Mutating a minibinder against a DUF2004 protein

A tryptophan, flanked by an aspartate and a phenylalanine, sits in a loop near the C-terminus of the target, a DUF2004 domain-containing protein from Exiguobacterium. A 94-residue minibinder was mutated against this protein in steps, each made on and compared with the best design so far, called the baseline. Nothing was made or tested; structures and binding effects alike were computed.

Target sequence: MHYDLMENKTFIPMFEQFLKEGTKLTVWFPNEVTVGQADALIEEAEELFGVTAEVIDDPQSFGKALLLPYLTERETREDDFVRYETVMTEEVKAVLRELTLPMMTDGDFAVLYSYRIDVPNGFLFVEDWFNAEVSLET

Starting binder: SREAEVTLVDGNGDEIDITIELVSENLVIIIVEVKGHKLRATVERIGKNRIEIIGLIETPGDIEDPKEERRIIRKVRLYFQYVYNLVYNGYRNQ

In silico complex, binder last:
Amino acid sequence: MHYDLMENKTFIPMFEQFLKEGTKLTVWFPNEVTVGQADALIEEAEELFGVTAEVIDDPQSFGKALLLPYLTERETREDDFVRYETVMTEEVKAVLRELTLPMMTDGDFAVLYSYRIDVPNGFLFVEDWFNAEVSLET
Amino acid sequence: SREAEVTLVDGNGDEIDITIELVSENLVIIIVEVKGHKLRATVERIGKNRIEIIGLIETPGDIEDPKEERRIIRKVRLYFQYVYNLVYNGYRNQ
């Protein structure tokens, strides 16, 4: 089954079924530009909109920073993505909700580009920000 | 109108060309291009905390290897989302 998660509150109950203690969370983050180059883009945007640095931020770097303390790097691919894994604990659930629920409730932009949750009876795989593939067996 | 142009180089050595053009107070054009693959979006501010894509054109690059083409498309879309988020935050905090 495939779902679009953007502003889709009705998906939240299904999403919560995947947040089970002890399950595996997999997250993919792209190779990032260097810190100095990312700052240059942010500075240009600040100047364009006439705002200060603390109010324009990279949500994806924020999401990575919030999850990274729990993540183990597994695969460094030749392409643009690095795969990370962690075990679903209460702390990881809280972070994952903070990073994903605003998109489903209020249509805020997704912070995580791609992630997967594997449970004993299926999986949730989100790609391209909001394209979810769900498999659940009863 | 005002414009920002930035070229980024990522960890794989790929150049990402980004243009943000403030066409009018509530209308922005975002262009992201990598190896000829270009995504151009017209974005309208429809409220203090709301923006909307009202036009989107994706132009394929001249990339022969299908594996490389998929990699580049994902990168363009990834950086497009990043820039779209910057525009959202720019408007929200004016």

All mutations refer to the binder. Its starting model had no reliable position on the target, so its residues began without assignable contacts.

1. Y79E replaced an aromatic ring in the binder's helix with an acid. Predicted binding resembled that of the baseline, which was kept. The variant also lacked a dependable pose.

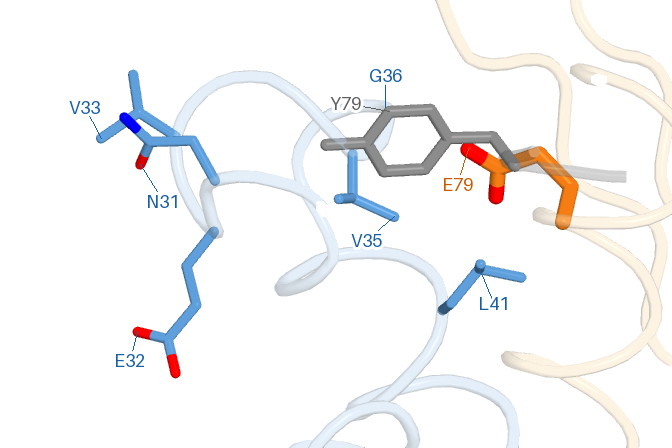
Y79E near target V33, V35 and L41, with the old side chain gray, the new one orange and target residues blue. Dashes in these pictures mark polar contacts in a single prediction; some don't hold up in repeat predictions, and the text doesn't count them.

2. K75E/L78F/Q94E reversed a charge and enlarged a nonpolar residue in the helix, and added a terminal acid. With these mutations, modelled affinity slipped. No trustworthy pose emerged to explain why.

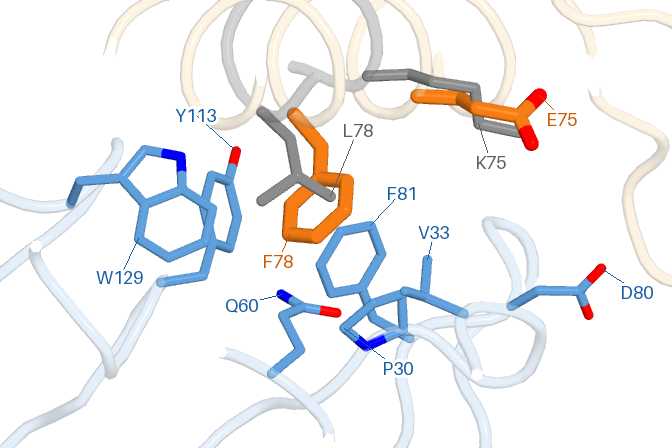
K75E and L78F near target P30, D80, F81 and Y113.

3. V9I/Q81P/V87I lengthened valines in the first strand and the helix, and placed a proline mid-helix. The result was a decline in predicted binding. Placement stayed uncertain, though proline, which cannot donate a backbone hydrogen bond, may have disturbed the helix.

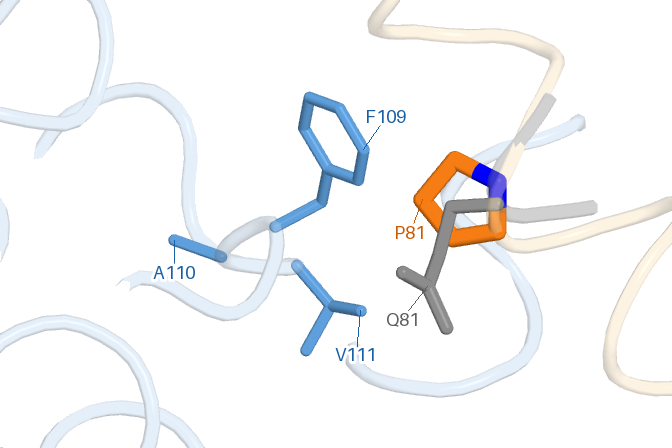
Q81P near target F109, A110 and V111, with the old binder superimposed on the new pose.

4. Y82F removed a hydroxyl from a ring in the helix. Computed binding was much like that of the baseline. The pose remained unresolved, and the mutation was not retained at this step.

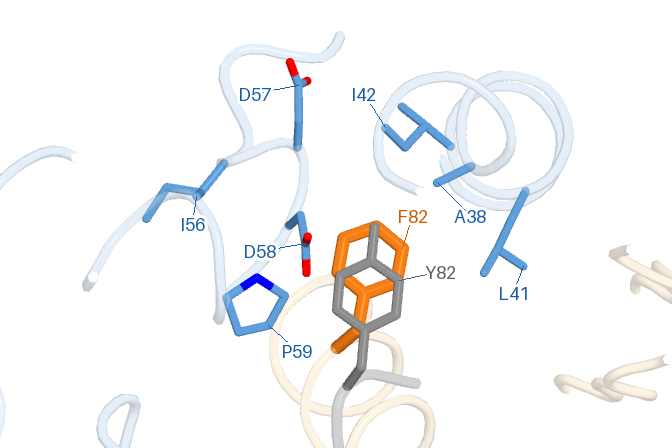
Y82F near target A38, L41, I42 and P59.

5. A4L/V6N/Q94R made one first-strand position bulkier and another polar, and added a terminal positive charge. Predicted affinity fell. Without reliable contacts, the loss could not be traced to any one mutation.

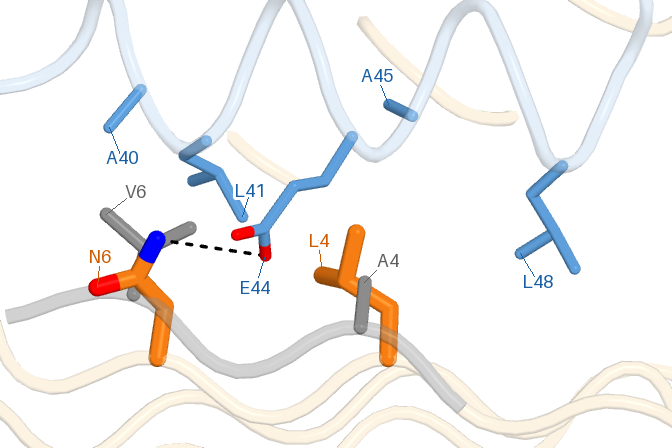
A4L and V6N near target A40, L41, E44 and L48.

6. V9Y/N12P/L86R put a ring in the first strand, a proline in the following loop and a charge in the helix. They brought a drop in modelled binding, again with no credible pose to interpret.

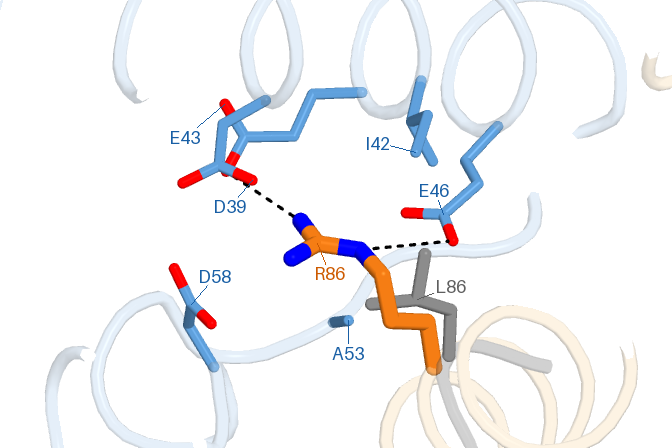
L86R near target I42, E43 and E46, with the old binder superimposed on the new pose.

7. N89S shortened a polar side chain late in the helix. Predicted binding far surpassed that of the baseline, and the variant took its place. The binder now had a well-defined pose, with S89 against target I56 and F109. The smaller serine probably fitted beside these nonpolar residues more easily than asparagine.

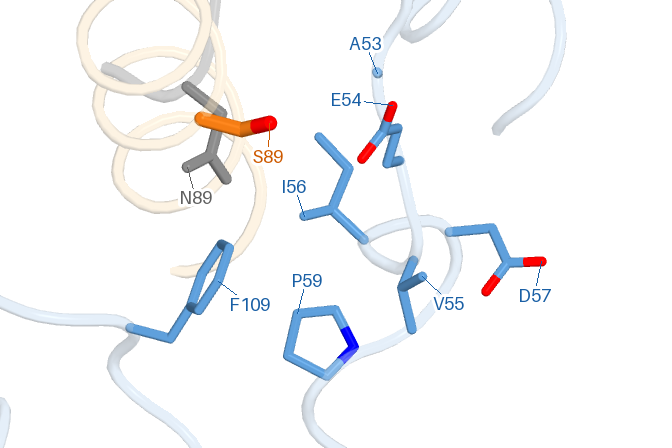
N89S near target I56, P59 and F109.

8. L8I/I20M/L86K changed two strand residues, which touched target A38 and L48 respectively, and a helix leucine resting on target L41 and I56. Computed affinity fell sharply. I8 met target Q37 instead and M20 kept L48, while K86 left L41 and only grazed I56. A charge on this nonpolar patch was a plausible cause, though it was not tried alone.

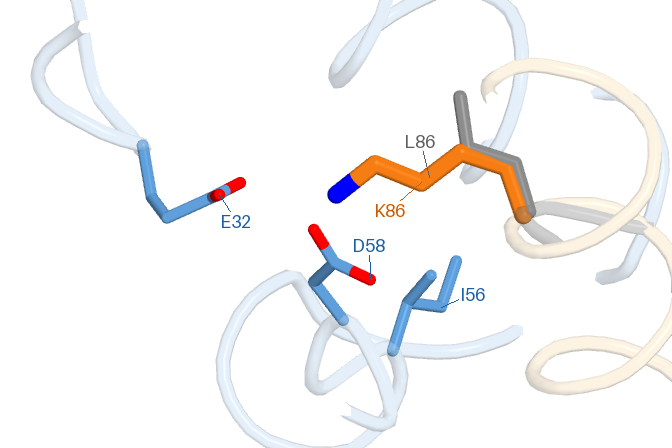
L86K near target I56 and D58, with the old binder superimposed on the new pose.

9. L78E put an acid in place of a helix leucine nestled among target P30, F81 and Y113. The outcome was a large decline in predicted binding. The glutamate reached the same three residues, but the pose shifted. These rings probably offered little to repay the cost of stripping water from a carboxylate.

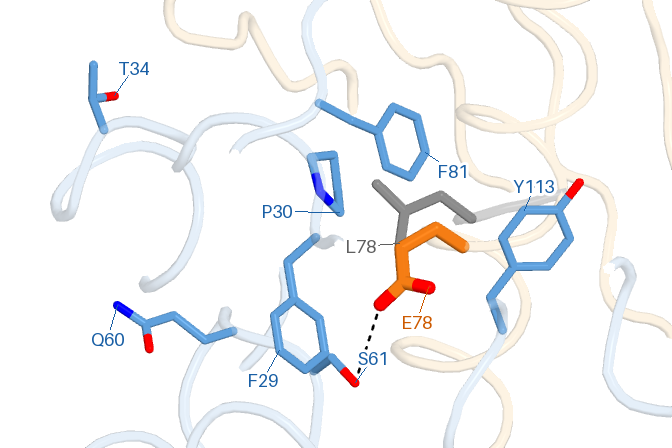
L78E near target P30, F81 and Y113.

10. Q81P altered a helix glutamine that hydrogen-bonded to target Q60 and the backbone of A110 and L112, and lay against A110, Y113 and W129. Modelled binding trailed the baseline by a wide margin. Proline kept only the W129 contact. The lost hydrogen bonds likely mattered, perhaps along with strain in the helix.

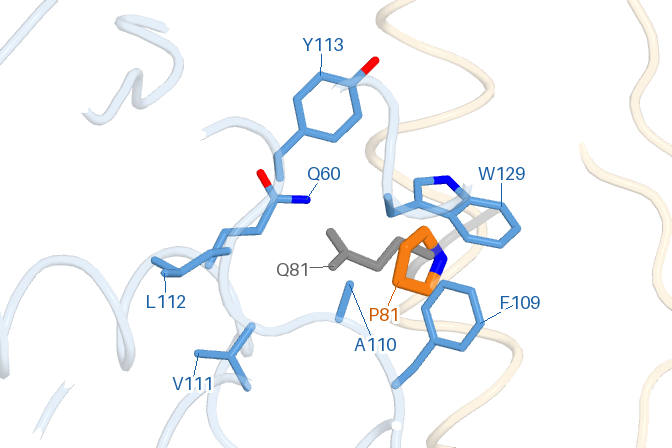
Q81P near target Q60, A110, L112 and W129.

11. R71D reversed the charge of a helix arginine that touched target D79 and formed a salt bridge with D80. Predicted affinity dropped steeply. The binder no longer had a reliable pose, plausibly because an acid now faced two acids.

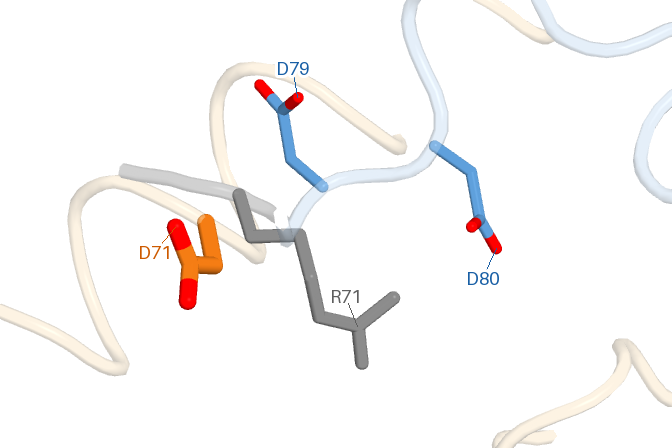
R71D near target D79 and D80.

12. L8I/Q81Y/G90A changed the leucine on target A38, the hydrogen-bonding glutamine, and a helix glycine that skimmed target F49 and V51. Together they caused a large loss of computed binding. I8 again moved to target Q37, and A90 met F49. Y81 bonded to the backbone of target A110 and V111 but not to Q60 or L112. This suggested that a ring could not replace the amide, although the other mutations may have contributed.

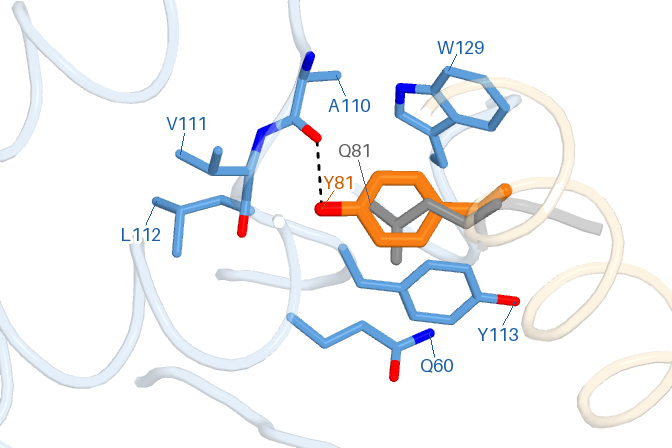
Q81Y near target Q60, A110, V111 and W129.

13. L8W/R77K/Y79T replaced the leucine on target A38, a helix arginine that touched target Y113 and paired with D128, and a tyrosine brushing target T34 and V35. Predicted binding fell far short of the baseline. W8 still met A38 and T79 grazed V35, but K77 lost both Y113 and the salt bridge. That loss may have hurt, but its share could not be separated.

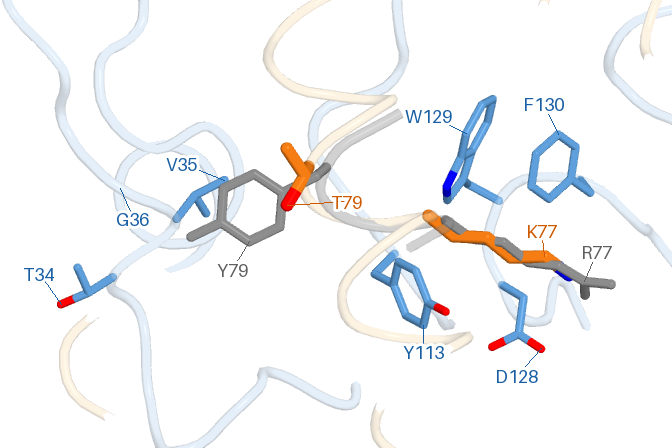
R77K and Y79T near target V35, Y113, D128 and F130.

14. R74E/R77K/L78G changed three helix residues. Binder R74 had paired with target D79, touched F81 and hydrogen-bonded to Y113, while R77 and L78 made the contacts described above. Modelled affinity plunged. The pose shifted, E74 lay near target D79 and D128, and G78 scarcely reached P30 and F81. Since K77 kept its salt bridge this time, repulsion and lost packing were the likelier causes.

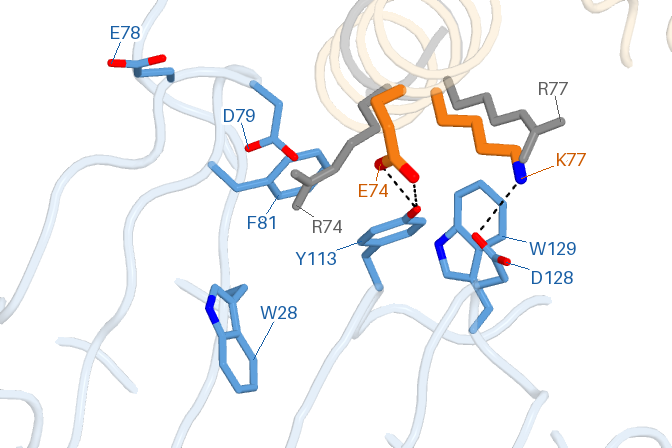
R74E and R77K near target D79, Y113 and D128.

15. I18T made a second-strand residue that leaned on target L41 smaller and more polar. What followed was a large decline in predicted binding. The pose became unreliable, suggesting that the isoleucine secured this contact, the binder's own fold, or both.

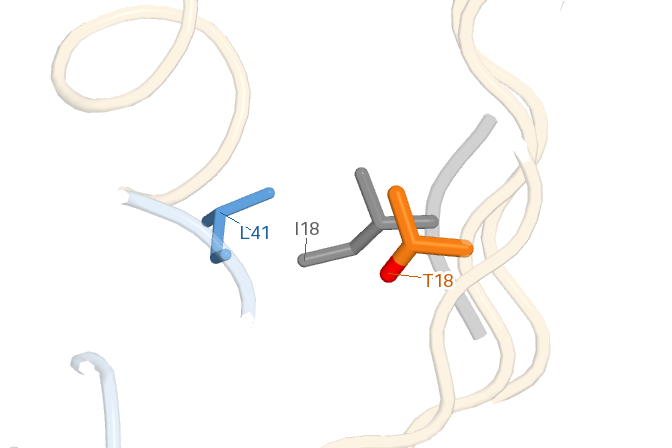
I18T near target L41, with the variant superimposed on the earlier design's pose.

16. Y82F/Y88L/G90L changed three helix positions: Y82 touched target Q60, Y88 lay along G107, D108 and F109, and G90 skimmed F49 and V51. Computed binding surpassed that of the baseline, and all three were carried forward. F82 settled against target A38, L41 and I42, L88 kept D108 and F109, and L90 reached A45, E46, F49, V51 and A53. Binder R92 also gained a salt bridge to target D108. Fuller nonpolar packing probably helped, but no single mutation could be credited; Y82F alone had been tried only before there was a dependable pose.

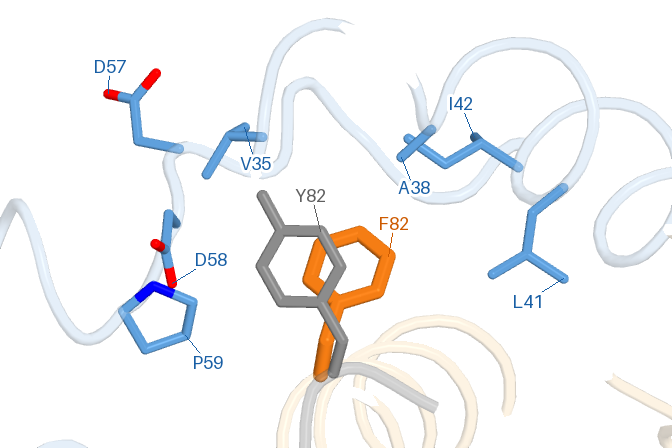
Y82F near target A38, L41 and I42.

17. R92H replaced the arginine at the end of the helix that paired with target D108. Predicted affinity fell a long way. Histidine made only glancing contact with target E54. Shorter and mostly uncharged, it was presumably unable to sustain the salt bridge.

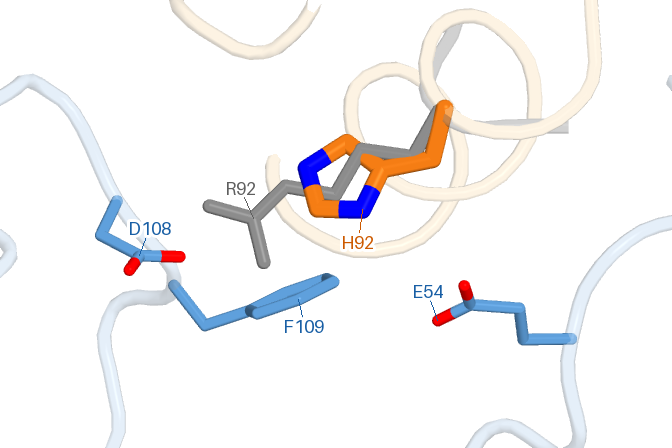
R92H near target E54, D108 and F109.

18. N85Q added a methylene to a helix asparagine that touched target P59, F109 and A110 and hydrogen-bonded to the A110 backbone. The result was a large decline in modelled binding. Glutamine bonded to the backbone of target F109 instead and left P59, while binder Q81 and Y84 lost their packing against target A110. The longer amide apparently disturbed a close fit.

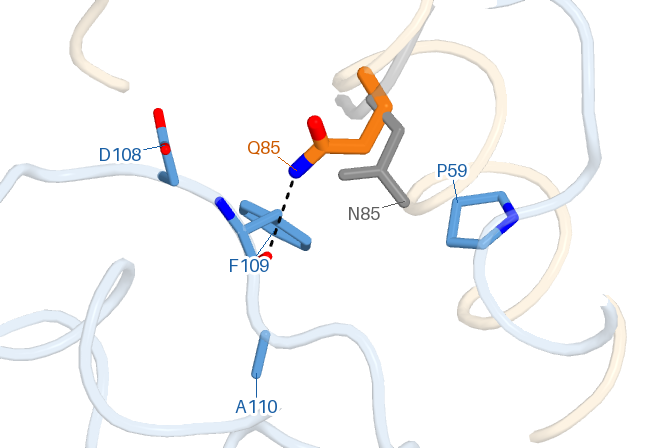
N85Q near target P59, F109 and A110.

The best design came from step 16 and carried Y82F/Y88L/N89S/G90L. It had a well-defined modelled interface and was predicted to bind far better than the start.

Final binder: SREAEVTLVDGNGDEIDITIELVSENLVIIIVEVKGHKLRATVERIGKNRIEIIGLIETPGDIEDPKEERRIIRKVRLYFQFVYNLVLSLYRNQ

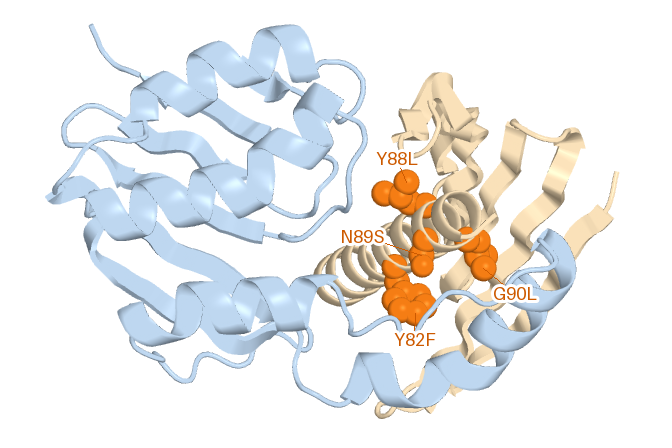
The final complex, with the target pale blue, the binder pale orange and side chains that differ from the start as orange spheres.

The predictions favored a binder whose helix carried most of the interface. Target D79, D80, E127, D128 and D108 called for positive partners, supplied by arginines at binder positions 70, 71, 74, 77 and 92 and lysine at 75. Target P30, F81 and Y113 suited leucine at 78, and the nonpolar surface from target A38 to A53 suited F82, L86 and L90, with I18 contributing from a strand. The target backbone around A110 favored amides of the right length, glutamine at 81 and asparagine at 85, while the spot beside target I56 and F109 favored a small serine at 89. The models argued against acids facing the target's acids, charged or polar residues on its nonpolar patches, proline within the helix, and even modest substitutions at 85 and 92.